Reading a Minibinder Interface, Side Chain by Side Chain

A phenylalanine sits in a loop of our target, a DUF3298 domain-containing protein, with an arginine and a lysine close by. We approach it with a helical minibinder of 70 residues. Every structure and binding outcome here comes from a prediction model, and none is measured.

The target: MLQNRVDPLGSIITTPARGAWMGNRGLIHDDHRHIERPFRLKAWLICLLQFKDRHREVMTPRRYTELFFLDEATAFSAGHRPCFECRRPDYERFKACWMAGNPGYGFDARTSIASIDAVLHAERIDKRGFKVLHTEPLASLPDGTFILFHEQPFLLSGGRLFPWSPFGYGEAVGLPSVFEVIVLTPASTVNAFRAGYVPQTAPLATWPPTV

The starting binder: SVVFPGLRQLASEGRVDLESLGPSPEEREAVAVLLRYSRGEPIPEAEIERARAILRALLERAIAVDEARR

The predicted pose of the binder on its target:
């Protein structure tokens, strides 16, 4: 069992759980399939699980390290963004929403994605390899945002909090009576969600089945 | 505070073995408190903050071990 699943804090963990998305941060494993660094590149991608005829063993020597995510919201919380090659329409929509949500950087449609990747990098992992966190008013957060609550990642959706696990979301809880929360989703990505990017999520329990 | 998430990150990534850090009985209890809290058990806020304060020393030892391996 390989260490190749990612949680909303961006940690690379070992679990039998399966996810809906792939991605990478460059080559981060050694010749024995052990993770030796948290990233190599600043382009952290969210890719389709299957694109073209990719039929190779994961984590082969000296090739990029395949990482897997429960859903798109998890990958965004870890600091990844849509891949240009396999997800061109989503990439373009994300870039447009990111610029609309983050006007203070002075970026425009001609700005290289590398400039956005640099902003995301400063917002997702510090120089010691730990998750970068920020605090925002709970009421200001868009759906699809991950927060740290009760020492656990929770997805905010539809006015409720859903506890995350690598196997999917648990039973929702109501919003706590607090003004501010610790946010896991990078600040500029939260702004992209405010501007209209809607991340895919794994199934959320909506109500009990018909009796 | 990010103390418990940082400890969990180091352990889950195989960078540190928390048992090899020699946690005190007090530190072990603090971990147990935060694990119960993470599972949804109601824990008084003062007890949560005390557990986080206790685990700061353990986190610093974990970081030192991780940095020494690099």
């Amino acid at each position: 069992m390989l260490q190749n699943r990612v949680d909303p804090l961006g940690s690379i963990i070992t679990t039998p759980a399966r996810g809906a998305w792939m991605g990478n941060r460059g080559l981060i494993h050694d010749d024995h399939r052990h993770i030796e660094r948290p990233f190599r590149l600043k382009a952290w991608l969210i890719c389709l699980l299957q694109f073209k005829d990719r039929h190779r063993e994961v984590m082969t020597p000296r090739r990029y390290t395949e990482l897997f995510f429960l859903d798109e919201a998890t990958a965004f919380s870890a600091g990844h963004r849509p891949c240009f090659e396999c997800r061109r329409p989503d990439y373009e929509r994300f870039k447009a929403c990111w610029m609309a949500g983050n006007p203070g950087y002075g970026f425009d449609a001609r700005t290289s994605i590398a400039s956005i990747d640099a902003v995301l990098h400063a917002e997702r992992i510090d120089k010691r390899g730990f998750k970068v966190l920020h605090t925002e008013p709970l009421a200001s957060l868009p759906d699809g945002t991950f927060i740290l609550f009760h020492e656990q990642p929770f997805l905010l959706s539809g006015g409720r909090l859903f506890p995350w696990s690598p196997f999917g979301y648990g039973e929702a809880v109501g919003l706590p009576s607090v003004f501010e929360v610790i946010v896991l989703t990078p600040a500029s990505t939260v702004n992209a969600f405010r501007a209209g990017y809607v991340p895919q999520t794994a199934p959320l329990a909506t109500w009990p089945p018909t009796v | 505070s990010v103390v418990f998430p940082g400890l969990r990150q180091l352990a889950s990534e195989g960078r540190v073995d928390l048992e090899s850090l020699g946690p005190s009985p007090e530190e072990r209890e603090a971990v147990a408190v935060l694990l119960r809290y993470s599972r949804g058990e109601p824990i008084p806020e003062a007890e949560i903050e005390r557990a986080r304060a206790i685990l700061r020393a353990l986190l610093e030892r974990a970081i030192a071990v991780d940095e020494a391996r690099r």

That phenylalanine is F130. The binder's first and third helices meet its loop, while the second lies against target residues H150 to Q152. The starting design is our current lead.

We begin with Q9M and R52N, a candidate that underperforms in silico. Binder Q9 hydrogen-bonds to the backbone of target G129, and binder R52 forms a salt bridge with E151. Methionine cannot donate that bond and asparagine has no charge, so either loss may explain why no reliable pose emerges.

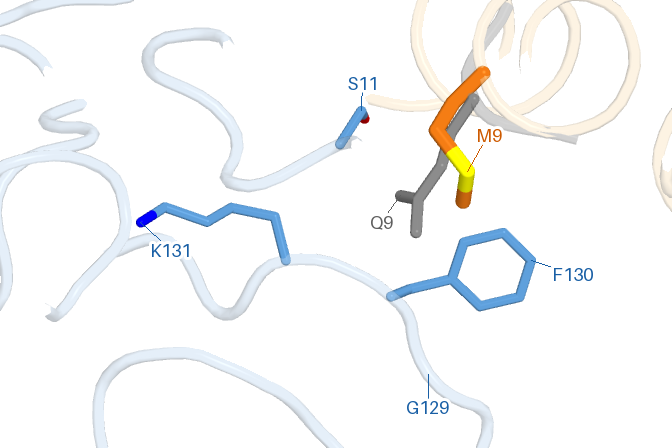
Q9M on the earlier pose near target G129 and F130, with the old side chain gray, the new one orange and target residues blue. Dashes in these pictures mark polar contacts in a single prediction; the text follows the consensus of the predictions, so the two can differ.

E47A with I63L also underperforms, leaving the binder's placement uncertain. Binder E47 has no lasting target contact, while I63 rests against the target's R128 and F130. Leucine's different branching may fit poorly there, though E47A could matter too.

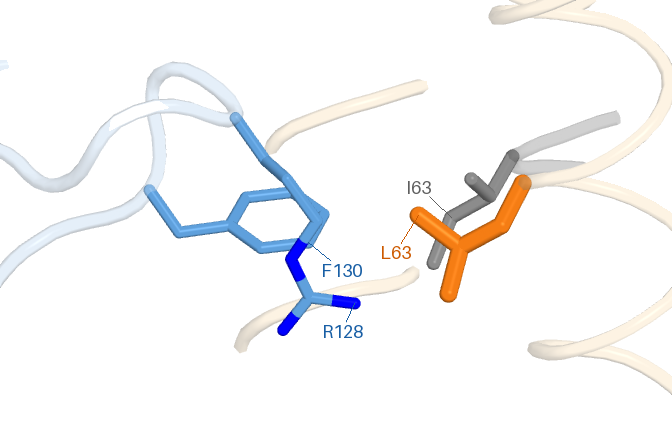
I63L beside target R128 and F130.

S38L, on its own, underperforms the current lead. In the second helix, serine touches and hydrogen-bonds to target Q152. Leucine adds bulk and removes the hydroxyl, plausibly why the model cannot settle on a complex.

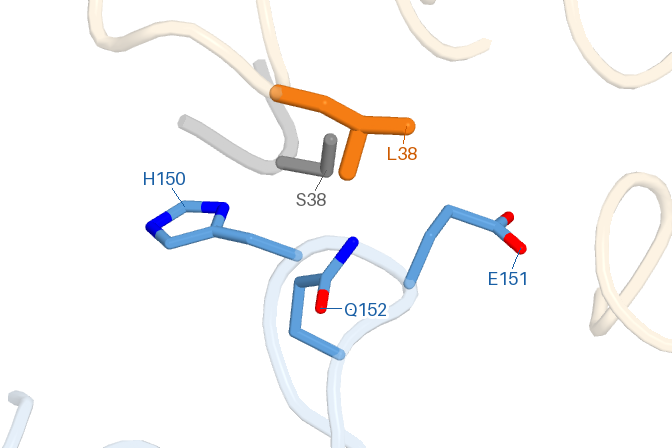
S38L beside target H150, E151 and Q152.

Next come P5K and G40A, and the pair underperforms, again without a trustworthy pose. Binder P5 lies against target L148, a greasy partner for a charged lysine. G40 only grazes target H150, but its loop may need glycine's flexibility.

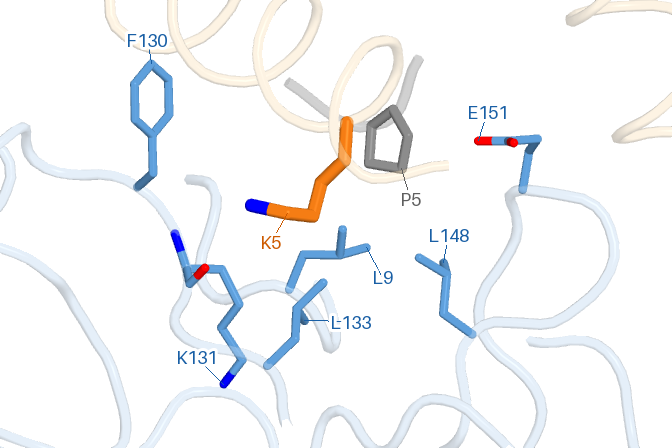
P5K near target L9, L148 and E151.

With F4I and L10Y, the candidate underperforms. In the first helix, F4 leans on target E151 and L10 on F130. One mutation removes a flat ring and the other adds a larger, more polar side chain; lacking a dependable pose, we cannot tell which matters.

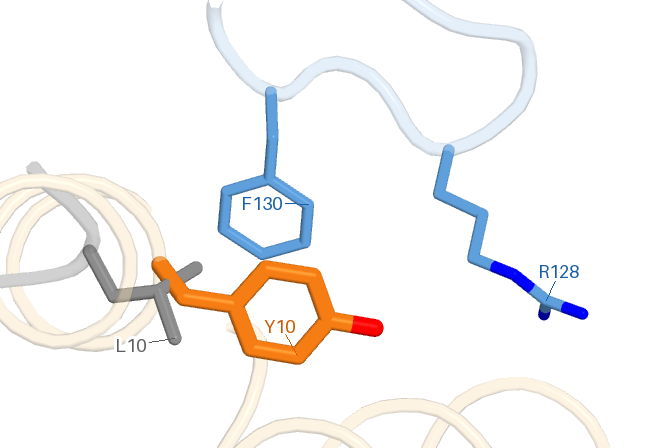
L10Y beside target R128 and F130.

V2H with I63V outperforms the current lead in silico. Histidine keeps valine's contact with target L133 and also reaches I182. At binder position 63, valine retains isoleucine's branching near the backbone and still meets R128 and F130. The wider reach of H2 may help, but neither mutation is tested alone. Both carry forward.

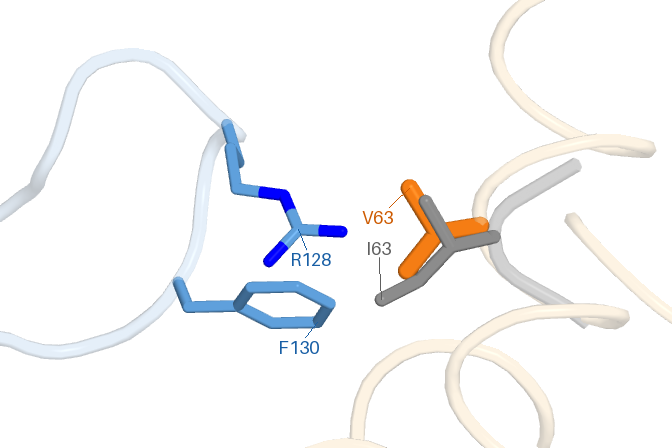
I63V beside target R128 and F130.

Add E13T and S38N, and the result underperforms by a wide margin, with no convincing pose. Binder E13 lies against target S11, hydrogen-bonds to the backbone of I12, and uses its own backbone to bond with Q3. Threonine is probably too short to reproduce this, and asparagine may crowd the spot where binder S38 meets Q152.

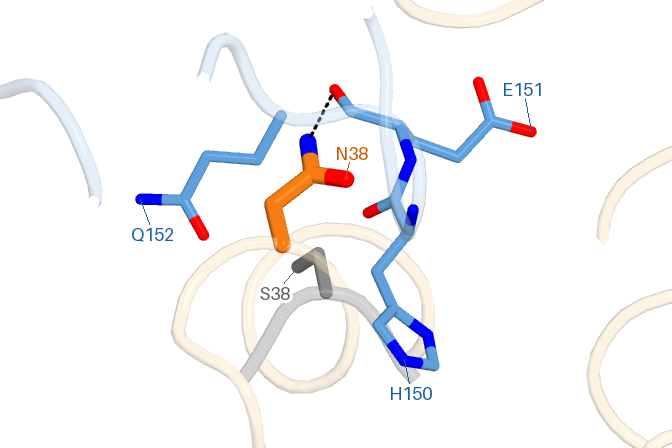
S38N beside target H150, E151 and Q152.

E13R alone underperforms. Arginine gives up glutamate's contacts and bonds instead to the backbone of target R128 and G129. Binder Q9 shifts from G129 to S11 and K131, S12 takes over the bond to Q3, and V63 loses R128. The new bonds apparently do not make up for the old, perhaps because glutamate can accept a hydrogen bond from a backbone NH, whereas arginine's side chain donates.

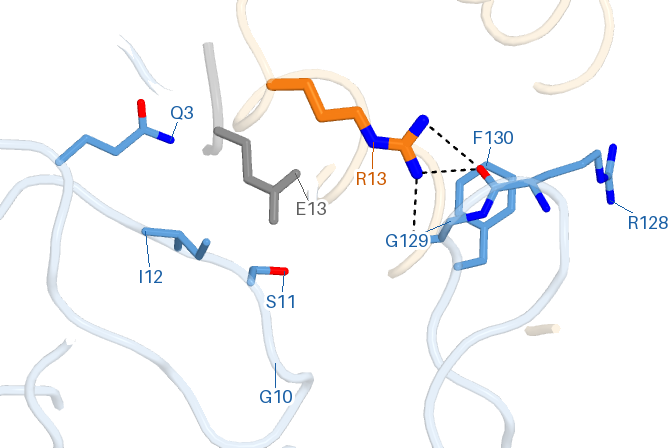
E13R among target Q3, S11, I12, R128 and G129.

G6Q and S12A together outperform the current lead. Binder G6 hardly reaches F130, but glutamine settles against it. Position 12 only brushes the target strand at I12 and I13, before and after. Elsewhere, binder E67 gains a salt bridge with R128. Both new residues also favor helices, so packing and helix stability may each contribute. We keep both.

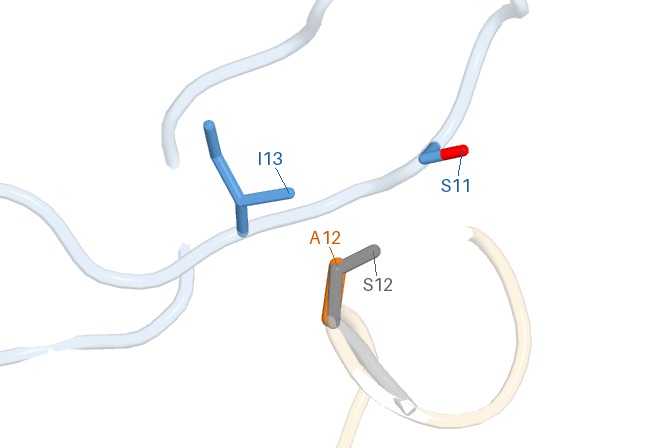
S12A near target S11 and I13.

The candidate with L10V and R15E underperforms badly, and its position on the target is unresolved. Shortening binder L10 may pull it away from F130. R15, in a binder loop, only skims target R128 and G129, so its contacts say little about the charge reversal.

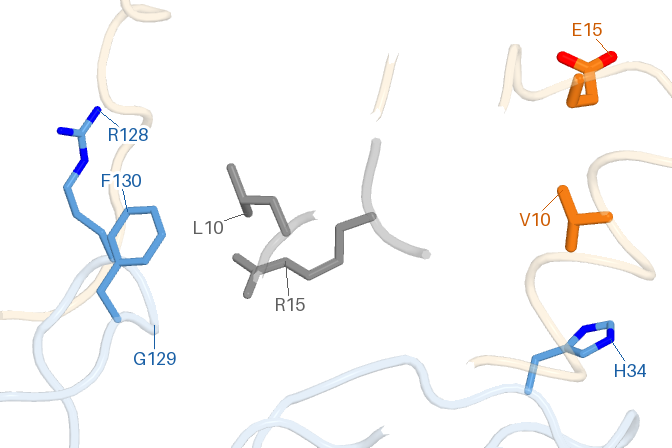
L10V and R15E on the earlier pose, near target R128, G129 and F130.

A12M with S38Y underperforms. Methionine turns alanine's glancing contact into packing against target I13. Where binder S38 now only brushes the target, tyrosine lies against E151 and Q152, and its backbone bonds to Q152. The interface looks fuller, so the contacts do not explain the result.

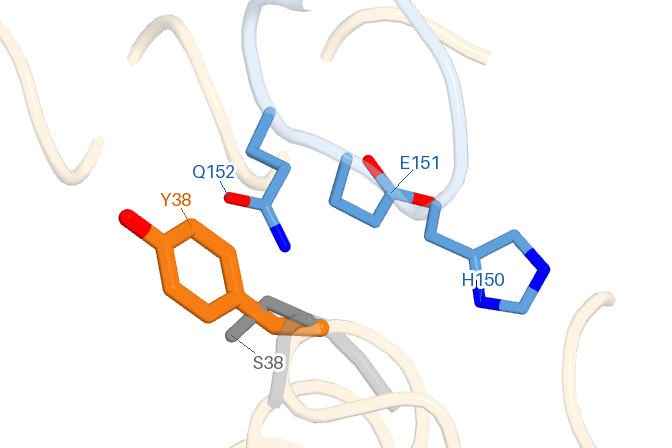
S38Y beside target H150, E151 and Q152.

Now take E13Y and R52K, which underperform heavily. Lysine preserves the salt bridge to target E151, but tyrosine abandons glutamate's partners for target P38. Binder P5 picks up target L9, and A12 bonds to Q3. Losing the glutamate is the likelier cause, although the mutations are not separated.

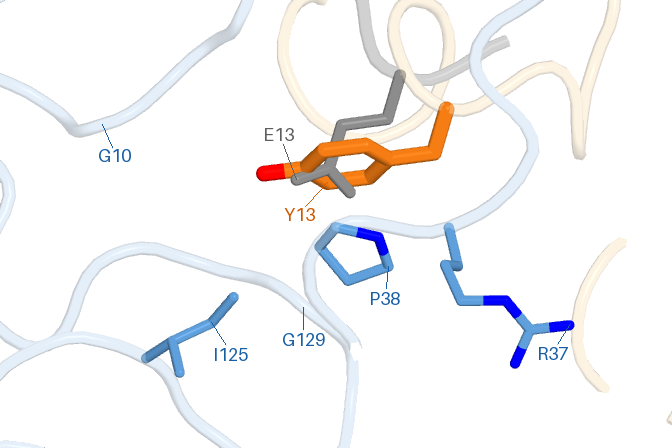
E13Y near target R37 and P38, with the old binder laid onto the new pose.

Q9I combined with V63S falls far short of the current lead, underperforming in silico. Binder Q9 bonds to the G129 backbone and touches F130; isoleucine instead meets target L9. Serine at 63 trades valine's packing on F130 for a hydrogen bond to R128. Both leave the aromatic ring, which may account for the drop.

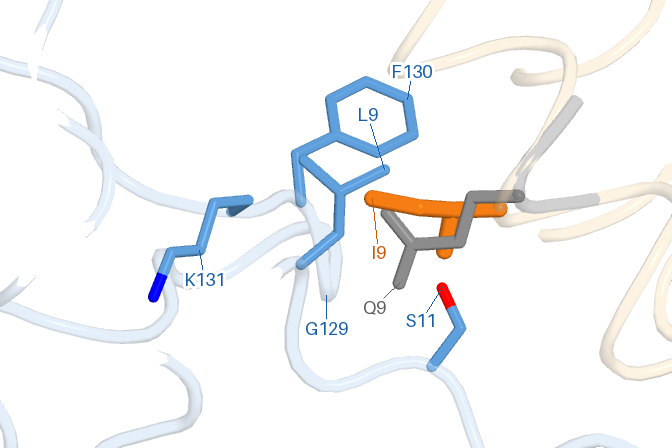
Q9I among target L9, S11, G129, F130 and K131.

For E13K with R52M, the model reports underperformance. Lysine, like arginine, turns from the target strand to the backbone of R128, while binder A12 takes the bond to Q3. Methionine still touches target E151 but cannot pair with its charge. Either loss could be responsible.

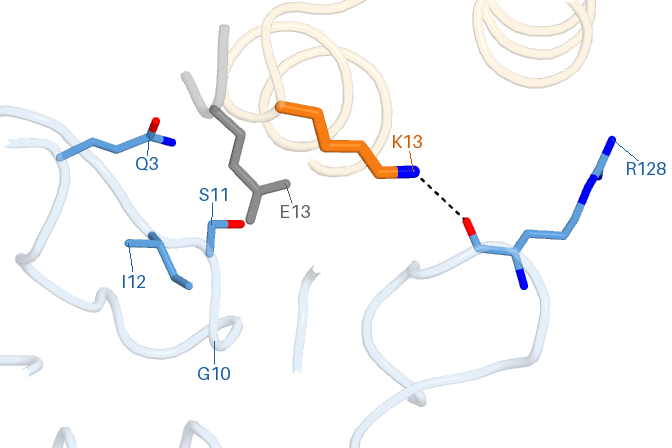
E13K among target Q3, S11, I12 and R128.

The single mutation P5I outperforms the current lead. Proline lies against target L148; isoleucine holds that contact and adds L9 and E151. A larger nonpolar side chain seems to fill the space between these leucines better, and it restores a backbone NH to the helix. We carry it forward.

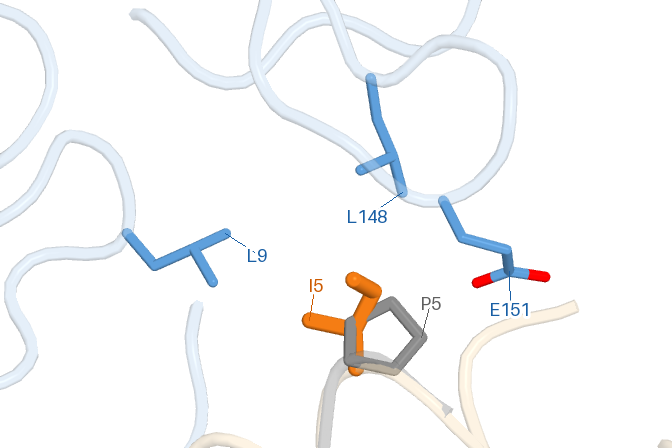
P5I among target L9, L148 and E151.

R15Y with L59K underperforms sharply and yields no credible pose. Binder R15 barely meets R128 and G129, and L59 barely meets F130, so direct contacts explain little. Lysine might disturb the binder's own hydrophobic packing near that ring.

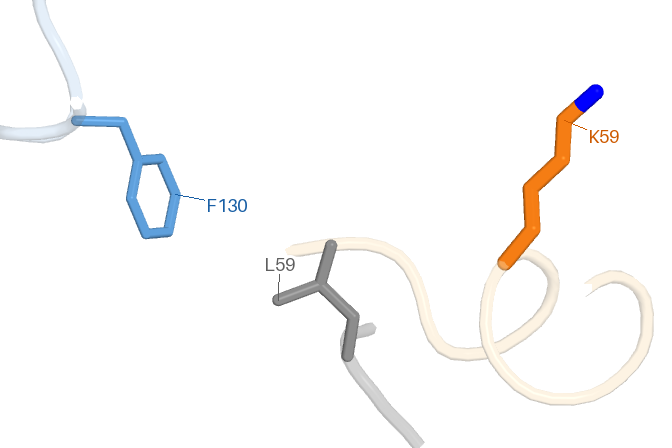
L59K on the earlier pose, near target F130.

The best design overall carries V2H, P5I, G6Q, S12A and I63V. It far outperforms the start in silico, and its interface is predicted with confidence.

Its sequence: SHVFIQLRQLAAEGRVDLESLGPSPEEREAVAVLLRYSRGEPIPEAEIERARAILRALLERAVAVDEARR

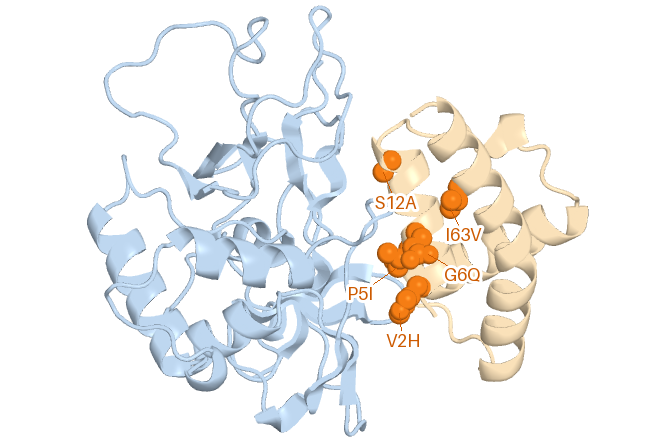
The final complex, target pale blue and binder pale orange, with side chains that differ from the start as orange spheres.

So what does this target want? The predictions favor surrounding F130 with uncharged side chains, here binder Q6, L10 and V63, and placing a branched hydrophobe at position 5 against target L9 and L148. Binder H2 covers L133, while the rings of F4 and Y37 lie along E151.

The favored polar contacts are glutamate at binder position 13 for the backbone of I12, and glutamine at 9, which ends up bonding to S11 and the K131 backbone. Binder R52 and E67 supply opposite charges for E151 and R128, and R8 bonds to the E151 backbone.

The predictions argue most clearly against a positive charge at binder position 13 and against enlarging S38. They also suggest caution over replacing Q9, L10 or R15, or making positions 59 and 63 polar, though that evidence comes only from paired mutations.